User: The target is acyl carrier protein: MTAAPFTLDDLKRVLLEGSGAPEGVDLDAADVPDTEFEQLGYDSLALLETASRIEREYGIELDESVVGDATTPRAFVAAVAAHAA

The starting design is a 75-residue minibinder: SSPDDEKRIKENLKIFPELIKELEDKIKDPKTKKKDAKFLKGIKKELIAKVLKFKKEPDPDDGETLVYLVRRVLK

Folding the sequences together gives this model.
């Protein structure tokens, strides 16, 4: 039995649990996965908090470079999946 | 707020300037790579803004989260 992959829906849930949705942002909008976090209103500390929550929930370790290098939700999900594999 | 909350807030307010100085020192360190120094400058800017908000609306959970996250970056 394999663990479920980390998905965009998982990232959205964790973002909402931590920082919440920035004012006026619909995280379900079609362009969000390819919109930079900065444009969505998420700063580096919010993404570090999100990474920390993912580490605790999924029992994995994430390099701080994930926050620096993965600038969109899609890239972030890919980076988390690469660390979990 | 409770007396416990006031102690935690006071502790956060004491630590924040220390973290800002540590960030500044690491940014200035010639051993710090250019990419890392740029990232730390961003963290410092964000921390300063969040400290200003914290002073207006203190929440000890928010303050302790900030301390934890910045310390992790500095390590």
């Amino acid at each position: 039995m394999t663990a479920a992959p980390f998905t965009l829906d998982d990232l959205k849930r964790v973002l909402l649990e931590g920082s919440g949705a920035p004012e006026g942002v619909d995280l379900d909008a079609a362009d969000v996965p390819d919109t930079e976090f900065e444009q969505l209103g998420y700063d580096s500390l919010a993404l570090l908090e999100t990474a920390s929550r993912i580490e605790r929930e999924y029992g994995i370790e994430l390099d701080e470079s994930v926050v620096g290098d993965a600038t969109t939700p899609r890239a972030f999900v890919a980076a988390v999946a690469a660390h979990a594999a | 707020s409770s007396p416990d909350d006031e102690k935690r807030i006071k502790e956060n307010l004491k630590i924040f300037p220390e973290l800002i100085k540590e960030l500044e020192d690491k940014i200035k360190d010639p051993k710090t790579k250019k990419k890392d120094a740029k990232f730390l400058k961003g963290i410092k800017k964000e921390l300063i803004a969040k400290v200003l908000k914290f002073k207006k609306e203190p929440d000890p959970d928010d303050g302790e989260t900030l301390v934890y996250l910045v310390r992790r970056v500095l390590k």

How does it sit on the target?

Expert: All structures and binding effects here are computed predictions, not experimental measurements. From the binder's second helix, Glu46 hydrogen-bonds to target Ser44 and the backbone of Ser44 and Leu45, despite lying near the target's negative Asp43. Binder Lys50 forms a salt bridge with that aspartate and joins Ile43 against target Leu45. Binder Phe39 meets target Val67, and binder Lys35 pairs with target Asp69.

From the third helix, Leu69 rests against target Leu45, Leu48 and Glu49, while Arg72 bridges to target Glu55 and Glu64.

User: What does changing binder aspartate 36 to lysine do?

Expert: Predicted binding is improved. The aspartate, in the second helix, has no steady partner, whereas lysine's positive charge pairs with target Glu64. Binder Arg72 loses its own bridge to that glutamate, and binder Thr65 gains contact with target Glu49. This becomes the best design so far.

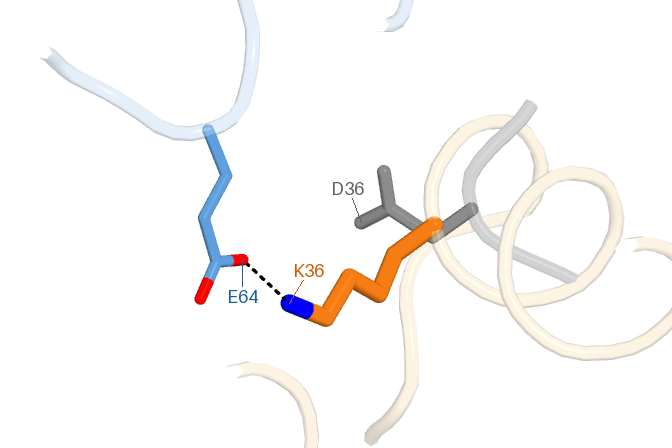
Aspartate 36 to lysine beside target Glu64, with the old side chain gray, the new one orange and target residues blue. Dashes in these pictures mark polar contacts in a single prediction; the text follows the consensus of the predictions, so the two can differ.

User: Building on that, what about glutamate 46 to histidine?

Expert: Predicted affinity falls sharply, and the binder has no reliable placement. Histidine probably cannot reproduce the carboxylate's hydrogen bonds to target Ser44 and Leu45.

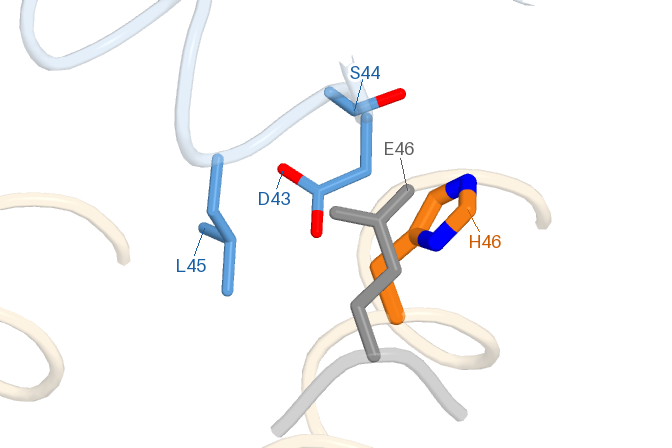
Glutamate 46 to histidine, with target Asp43, Ser44 and Leu45.

User: And isoleucine 43 to tyrosine with arginine 72 to aspartate?

Expert: Together they are predicted to be very damaging, leaving the pose uncertain. Tyrosine may crowd target Leu45, and aspartate may repel target Glu55, where arginine makes a salt bridge alongside a hydrogen bond to target Leu62's backbone. Either could be responsible.

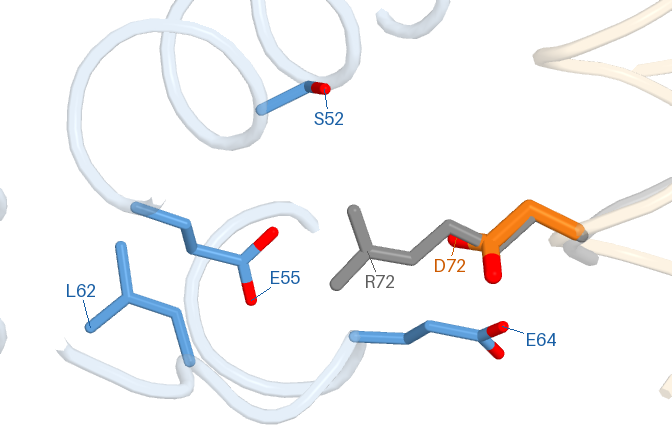
Arginine 72 to aspartate, overlaid on the earlier pose, with target Ser52, Glu55, Leu62 and Glu64.

User: How about lysine 35 to tyrosine with valine 73 to isoleucine?

Expert: Predicted binding is greatly reduced, with no dependable pose. Tyrosine removes the charge facing target Asp69, while isoleucine enlarges a third-helix side chain already against target Leu48. This step cannot separate their effects.

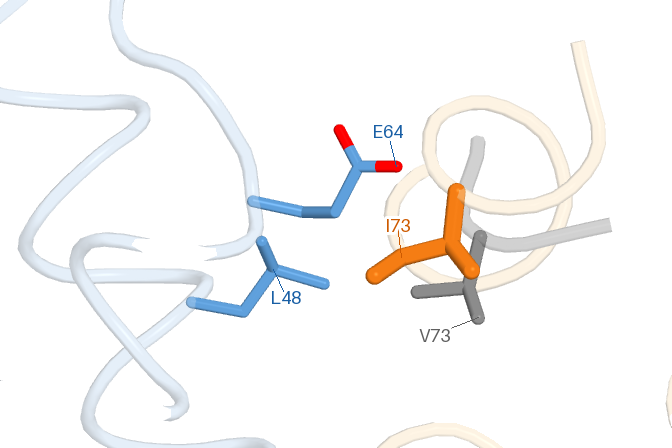
Valine 73 to isoleucine, with target Leu48 and Glu64.

User: What happens with leucine 47 to isoleucine?

Expert: It is predicted to be very harmful, and no clear binding arrangement emerges. This second-helix leucine only grazes target Leu45, so contacts do not explain the loss. Branching nearer the backbone might disturb the binder's own packing.

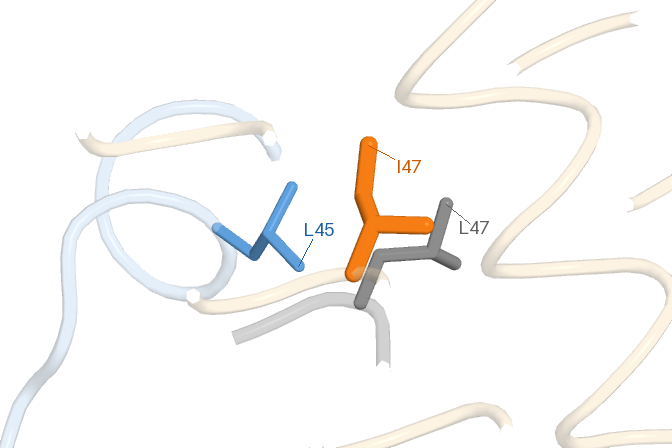
Leucine 47 to isoleucine, with target Leu45.

User: And glutamate 46 to asparagine with tyrosine 68 to serine?

Expert: Predicted affinity falls steeply, and the pose is unresolved. Binder Tyr68 only brushes target Ser52, so losing the carboxylate at target Ser44 and Leu45 seems the likelier cause, though neither change is isolated.

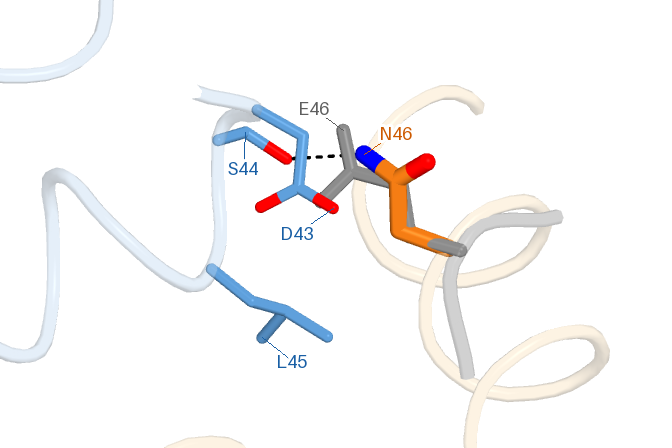
Glutamate 46 to asparagine, with target Asp43, Ser44 and Leu45.

User: What about threonine 65 to glutamate with tyrosine 68 to proline?

Expert: The pair is predicted to be damaging, with no trustworthy placement. Glutamate puts a like charge where threonine touches target Glu49, and proline may distort the binder's third helix. Both could contribute.

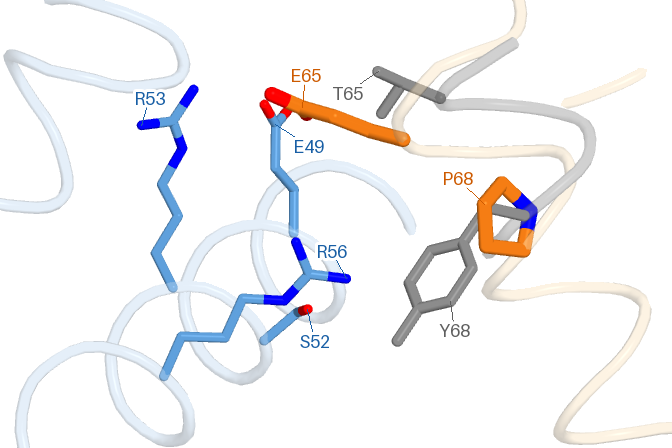
Threonine 65 to glutamate and tyrosine 68 to proline, overlaid on the earlier pose, with target Glu49, Ser52, Arg53 and Arg56.

User: How does lysine 50 to arginine fare?

Expert: Predicted affinity rises greatly. Both side chains form a salt bridge with target Asp43 and lie against Leu45, so the contacts alone do not explain the gain. Arginine's flat guanidinium group may fit that surface better. The change joins the best design so far.

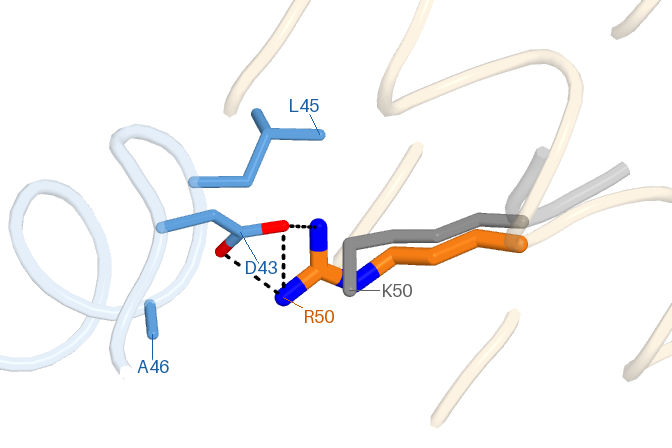
Lysine 50 to arginine, with target Asp43, Leu45 and Ala46.

User: And lysine 36 to leucine?

Expert: Predicted binding is much reduced. Lysine lies along target Glu64 and pairs with its charge, whereas leucine makes no lasting contact. With aspartate also faring worse here, the positive charge appears to matter.

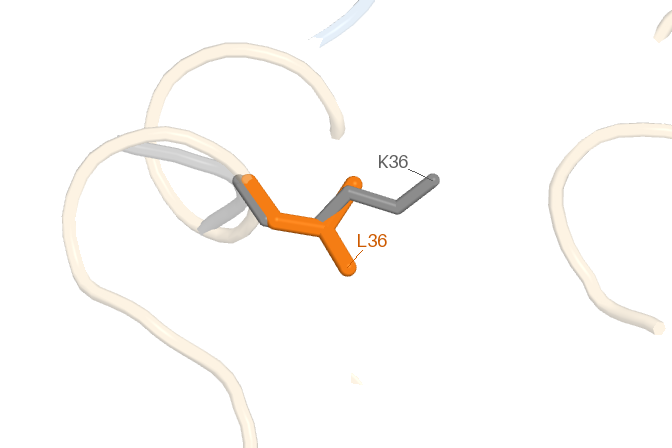
Lysine 36 to leucine, with the old binder overlaid on the new pose.

User: What does threonine 65 to arginine do?

Expert: This step is predicted to be very harmful. Arginine keeps threonine's contact with target Glu49 and adds a salt bridge, but also approaches the target's positive Arg53. That repulsion, or the extra bulk, may outweigh the new pairing.

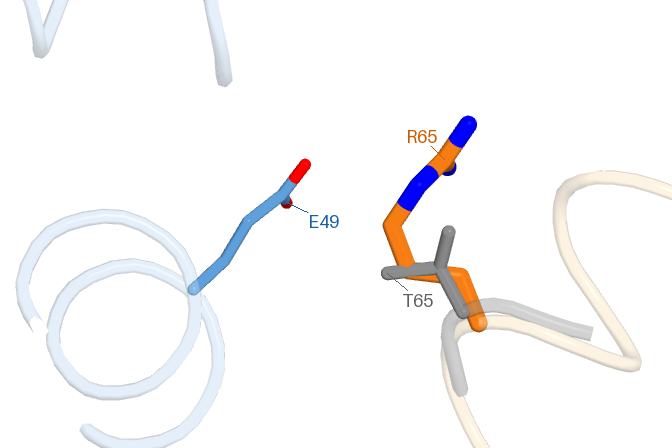
Threonine 65 to arginine, with target Glu49.

User: How about leucine 69 to phenylalanine?

Expert: Predicted affinity falls a long way, and the binder cannot be placed with confidence. Leucine fits against target Leu48 and Glu49, where a rigid aromatic ring may lack room.

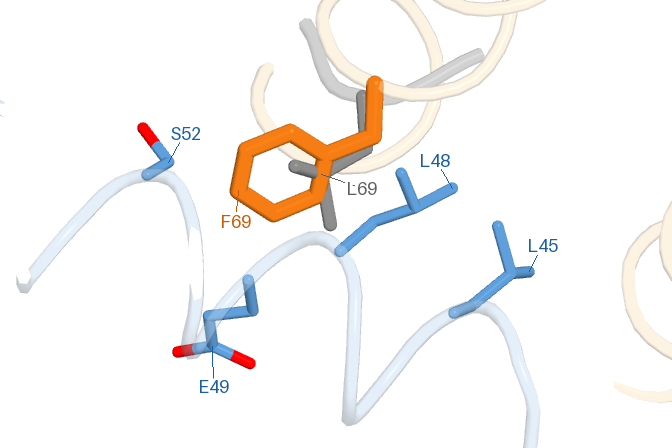
Leucine 69 to phenylalanine, with target Leu45, Leu48, Glu49 and Ser52.

User: And glycine 42 to lysine with leucine 52 to lysine?

Expert: The pair is predicted to be advantageous. Neither original second-helix residue steadily contacts the target; afterward, binder Lys42 just brushes target Ser44, and binder Lys52 still has no partner. Contacts explain little, though replacing glycine may steady the helix, and positive charge may suit this acidic target. Both enter the best design so far, with neither credited alone.

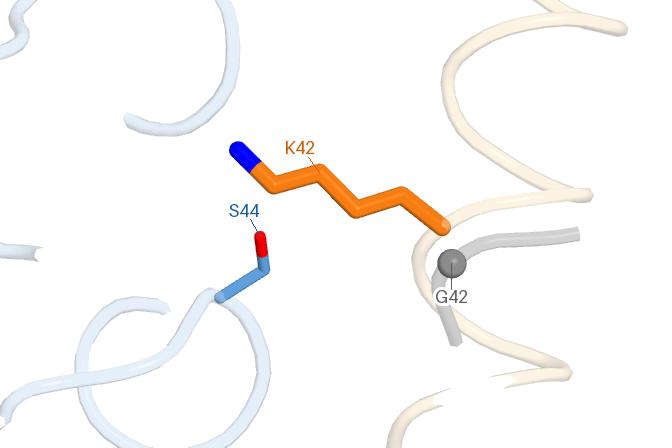
Glycine 42 to lysine, with target Ser44.

User: What about glutamate 46 to serine?

Expert: Predicted binding is reduced. Serine still touches target Asp43 and Leu45 and hydrogen-bonds to Ser44's backbone, but loses the bonds to the target's Ser44 side chain and Leu45 backbone. A small hydroxyl seems a poor substitute for a carboxylate.

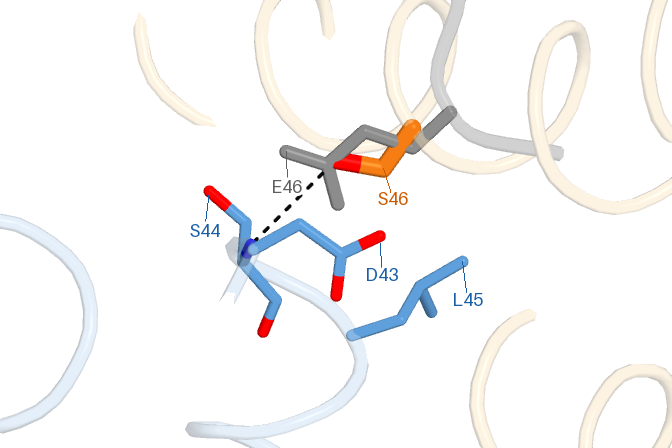
Glutamate 46 to serine, with target Asp43, Ser44 and Leu45.

User: And glutamate 46 to aspartate?

Expert: It is predicted to be tolerated, with binding about level. Aspartate keeps the hydrogen bonds to target Ser44 but loses the one to Leu45. Binder Lys42, Ile43 and Leu66 gain packing against target Ser44, Leu48 and Leu45 respectively, which may compensate. Glutamate stays.

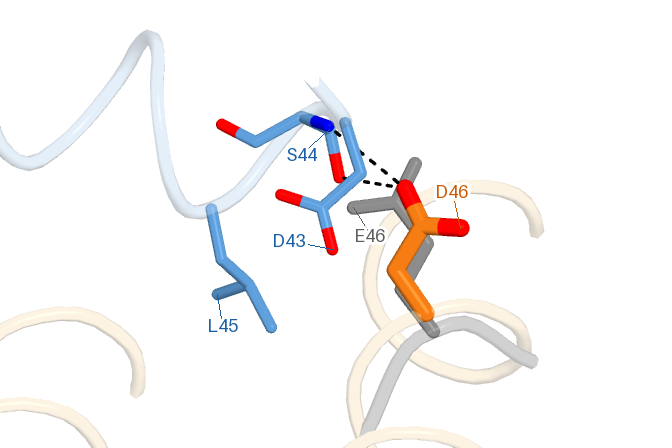
Glutamate 46 to aspartate, with target Asp43, Ser44 and Leu45.

User: How does arginine 72 to lysine fare?

Expert: Predicted binding is essentially unchanged. Lysine preserves the salt bridge to target Glu55, suggesting that either positive side chain serves. Arginine is retained.

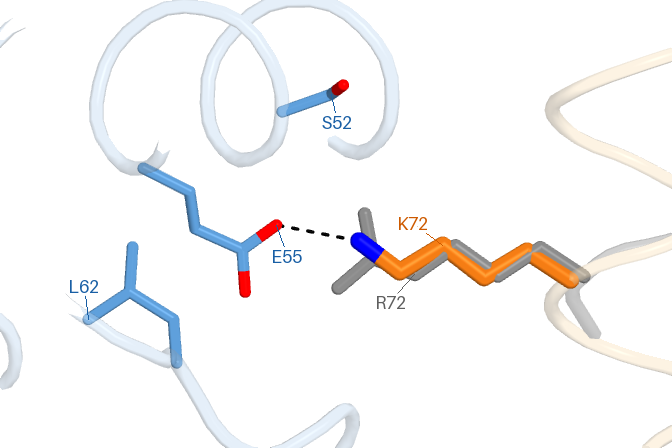
Arginine 72 to lysine, with target Ser52, Glu55 and Leu62.

User: What happens with lysine 35 to asparagine?

Expert: The change is predicted to be harmless but brings no gain, so lysine stays. Asparagine loses the salt bridge to target Asp69 without finding another partner, which suggests that pairing is dispensable here.

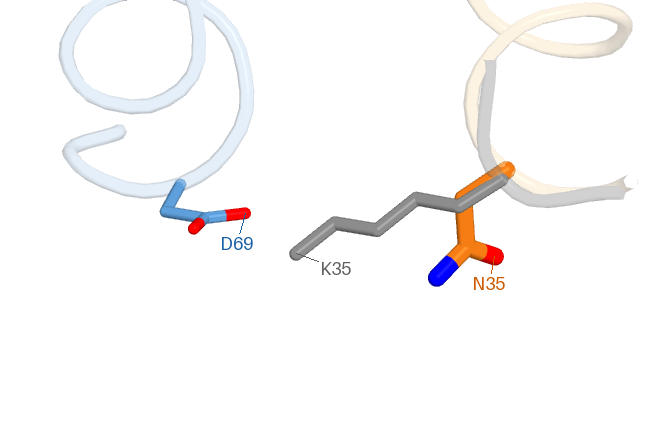
Lysine 35 to asparagine, with target Asp69.

User: And leucine 66 to valine?

Expert: Predicted affinity holds about steady. This third-helix leucine only skims target Leu45, so the shorter valine probably gives up little by losing touch. Leucine remains.

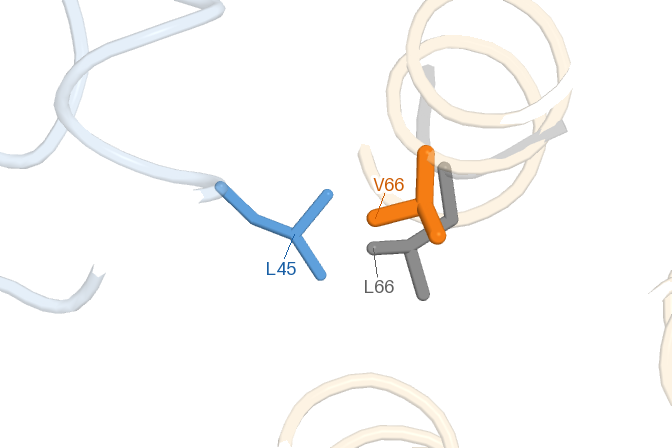
Leucine 66 to valine, with target Leu45.

User: How about arginine 50 to histidine with lysine 75 to glutamine?

Expert: Together they are predicted to be tolerated, though neither is carried forward. Histidine lies against target Asp43 and Leu45 and replaces the salt bridge with a hydrogen bond, so a flat polar group may suffice. Binder position 75, in a loop, has no steady contact either way.

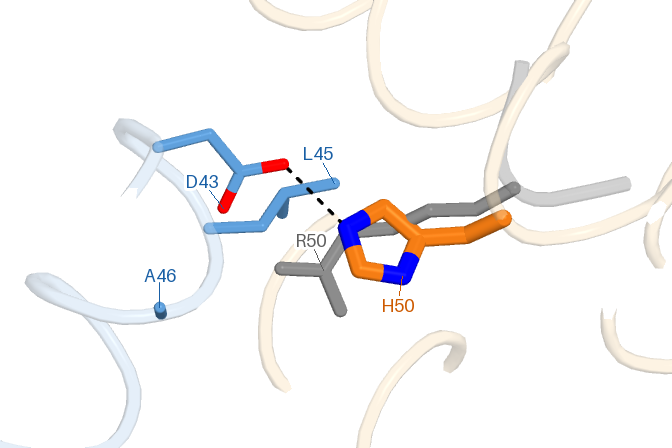
Arginine 50 to histidine, with target Asp43, Leu45 and Ala46.

User: What does leucine 69 to aspartate do?

Expert: Predicted binding is reduced. Aspartate still meets target Leu48 and Glu49, adding hydrogen bonds to the latter's backbone and to target Ser52. Binder Tyr68 and Arg72 also engage that serine, while binder Phe39 loses contact with target Glu64. Burying a negative charge between a leucine and a glutamate probably costs more than these bonds return.

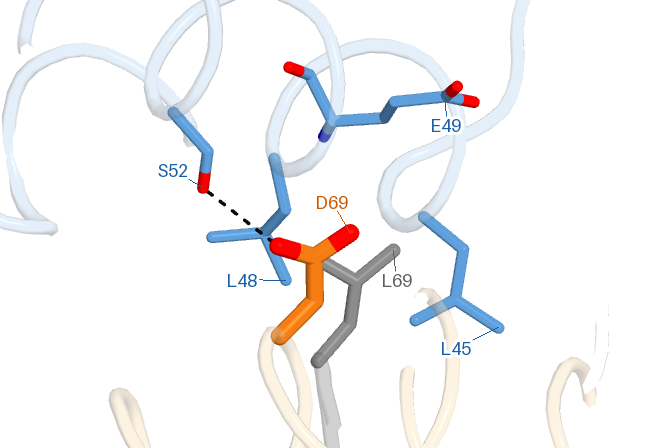
Leucine 69 to aspartate, with target Leu45, Leu48, Glu49 and Ser52.

User: Which design is best overall?

Expert: It combines aspartate 36 to lysine, glycine 42 to lysine, lysine 50 to arginine and leucine 52 to lysine. Its predicted binding is greatly improved over the start, and its interface is confidently modelled.

Its sequence is: SSPDDEKRIKENLKIFPELIKELEDKIKDPKTKKKKAKFLKKIKKELIARVKKFKKEPDPDDGETLVYLVRRVLK

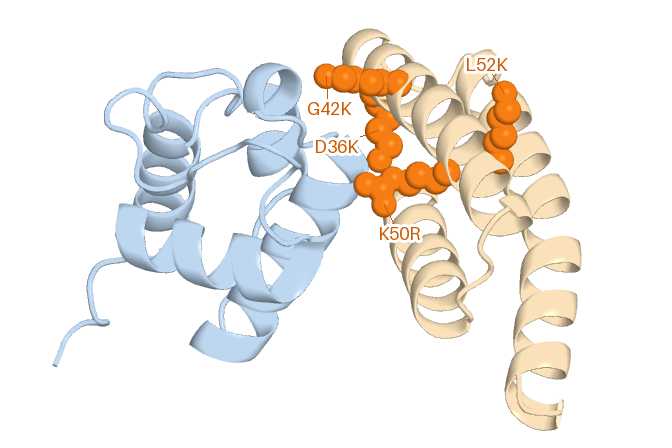
The final complex, with the target pale blue, the binder pale orange and side chains that differ from the start as orange spheres.

User: What does this target want from a binder?

Expert: The predictions favor a carboxylate at binder position 46, hydrogen-bonding around target Ser44, and leucine at 69 against target Leu48 and Glu49. Binder Phe39, Ile43 and Val73 supply further hydrophobic packing, though none is changed alone. Around these, the target's acids prefer lysine at 36 for Glu64, arginine or perhaps histidine at 50 for Asp43, and arginine or lysine at 72 for Glu55. Lysines at binder positions 42 and 52 are favored as a pair, while 35 and 66 allow some variation.

The predictions disfavor losing the binder's carboxylate at 46 or positive charge at 36, and placing phenylalanine or aspartate at 69, isoleucine at 47, or arginine at 65, where a salt bridge comes with a like charge next door.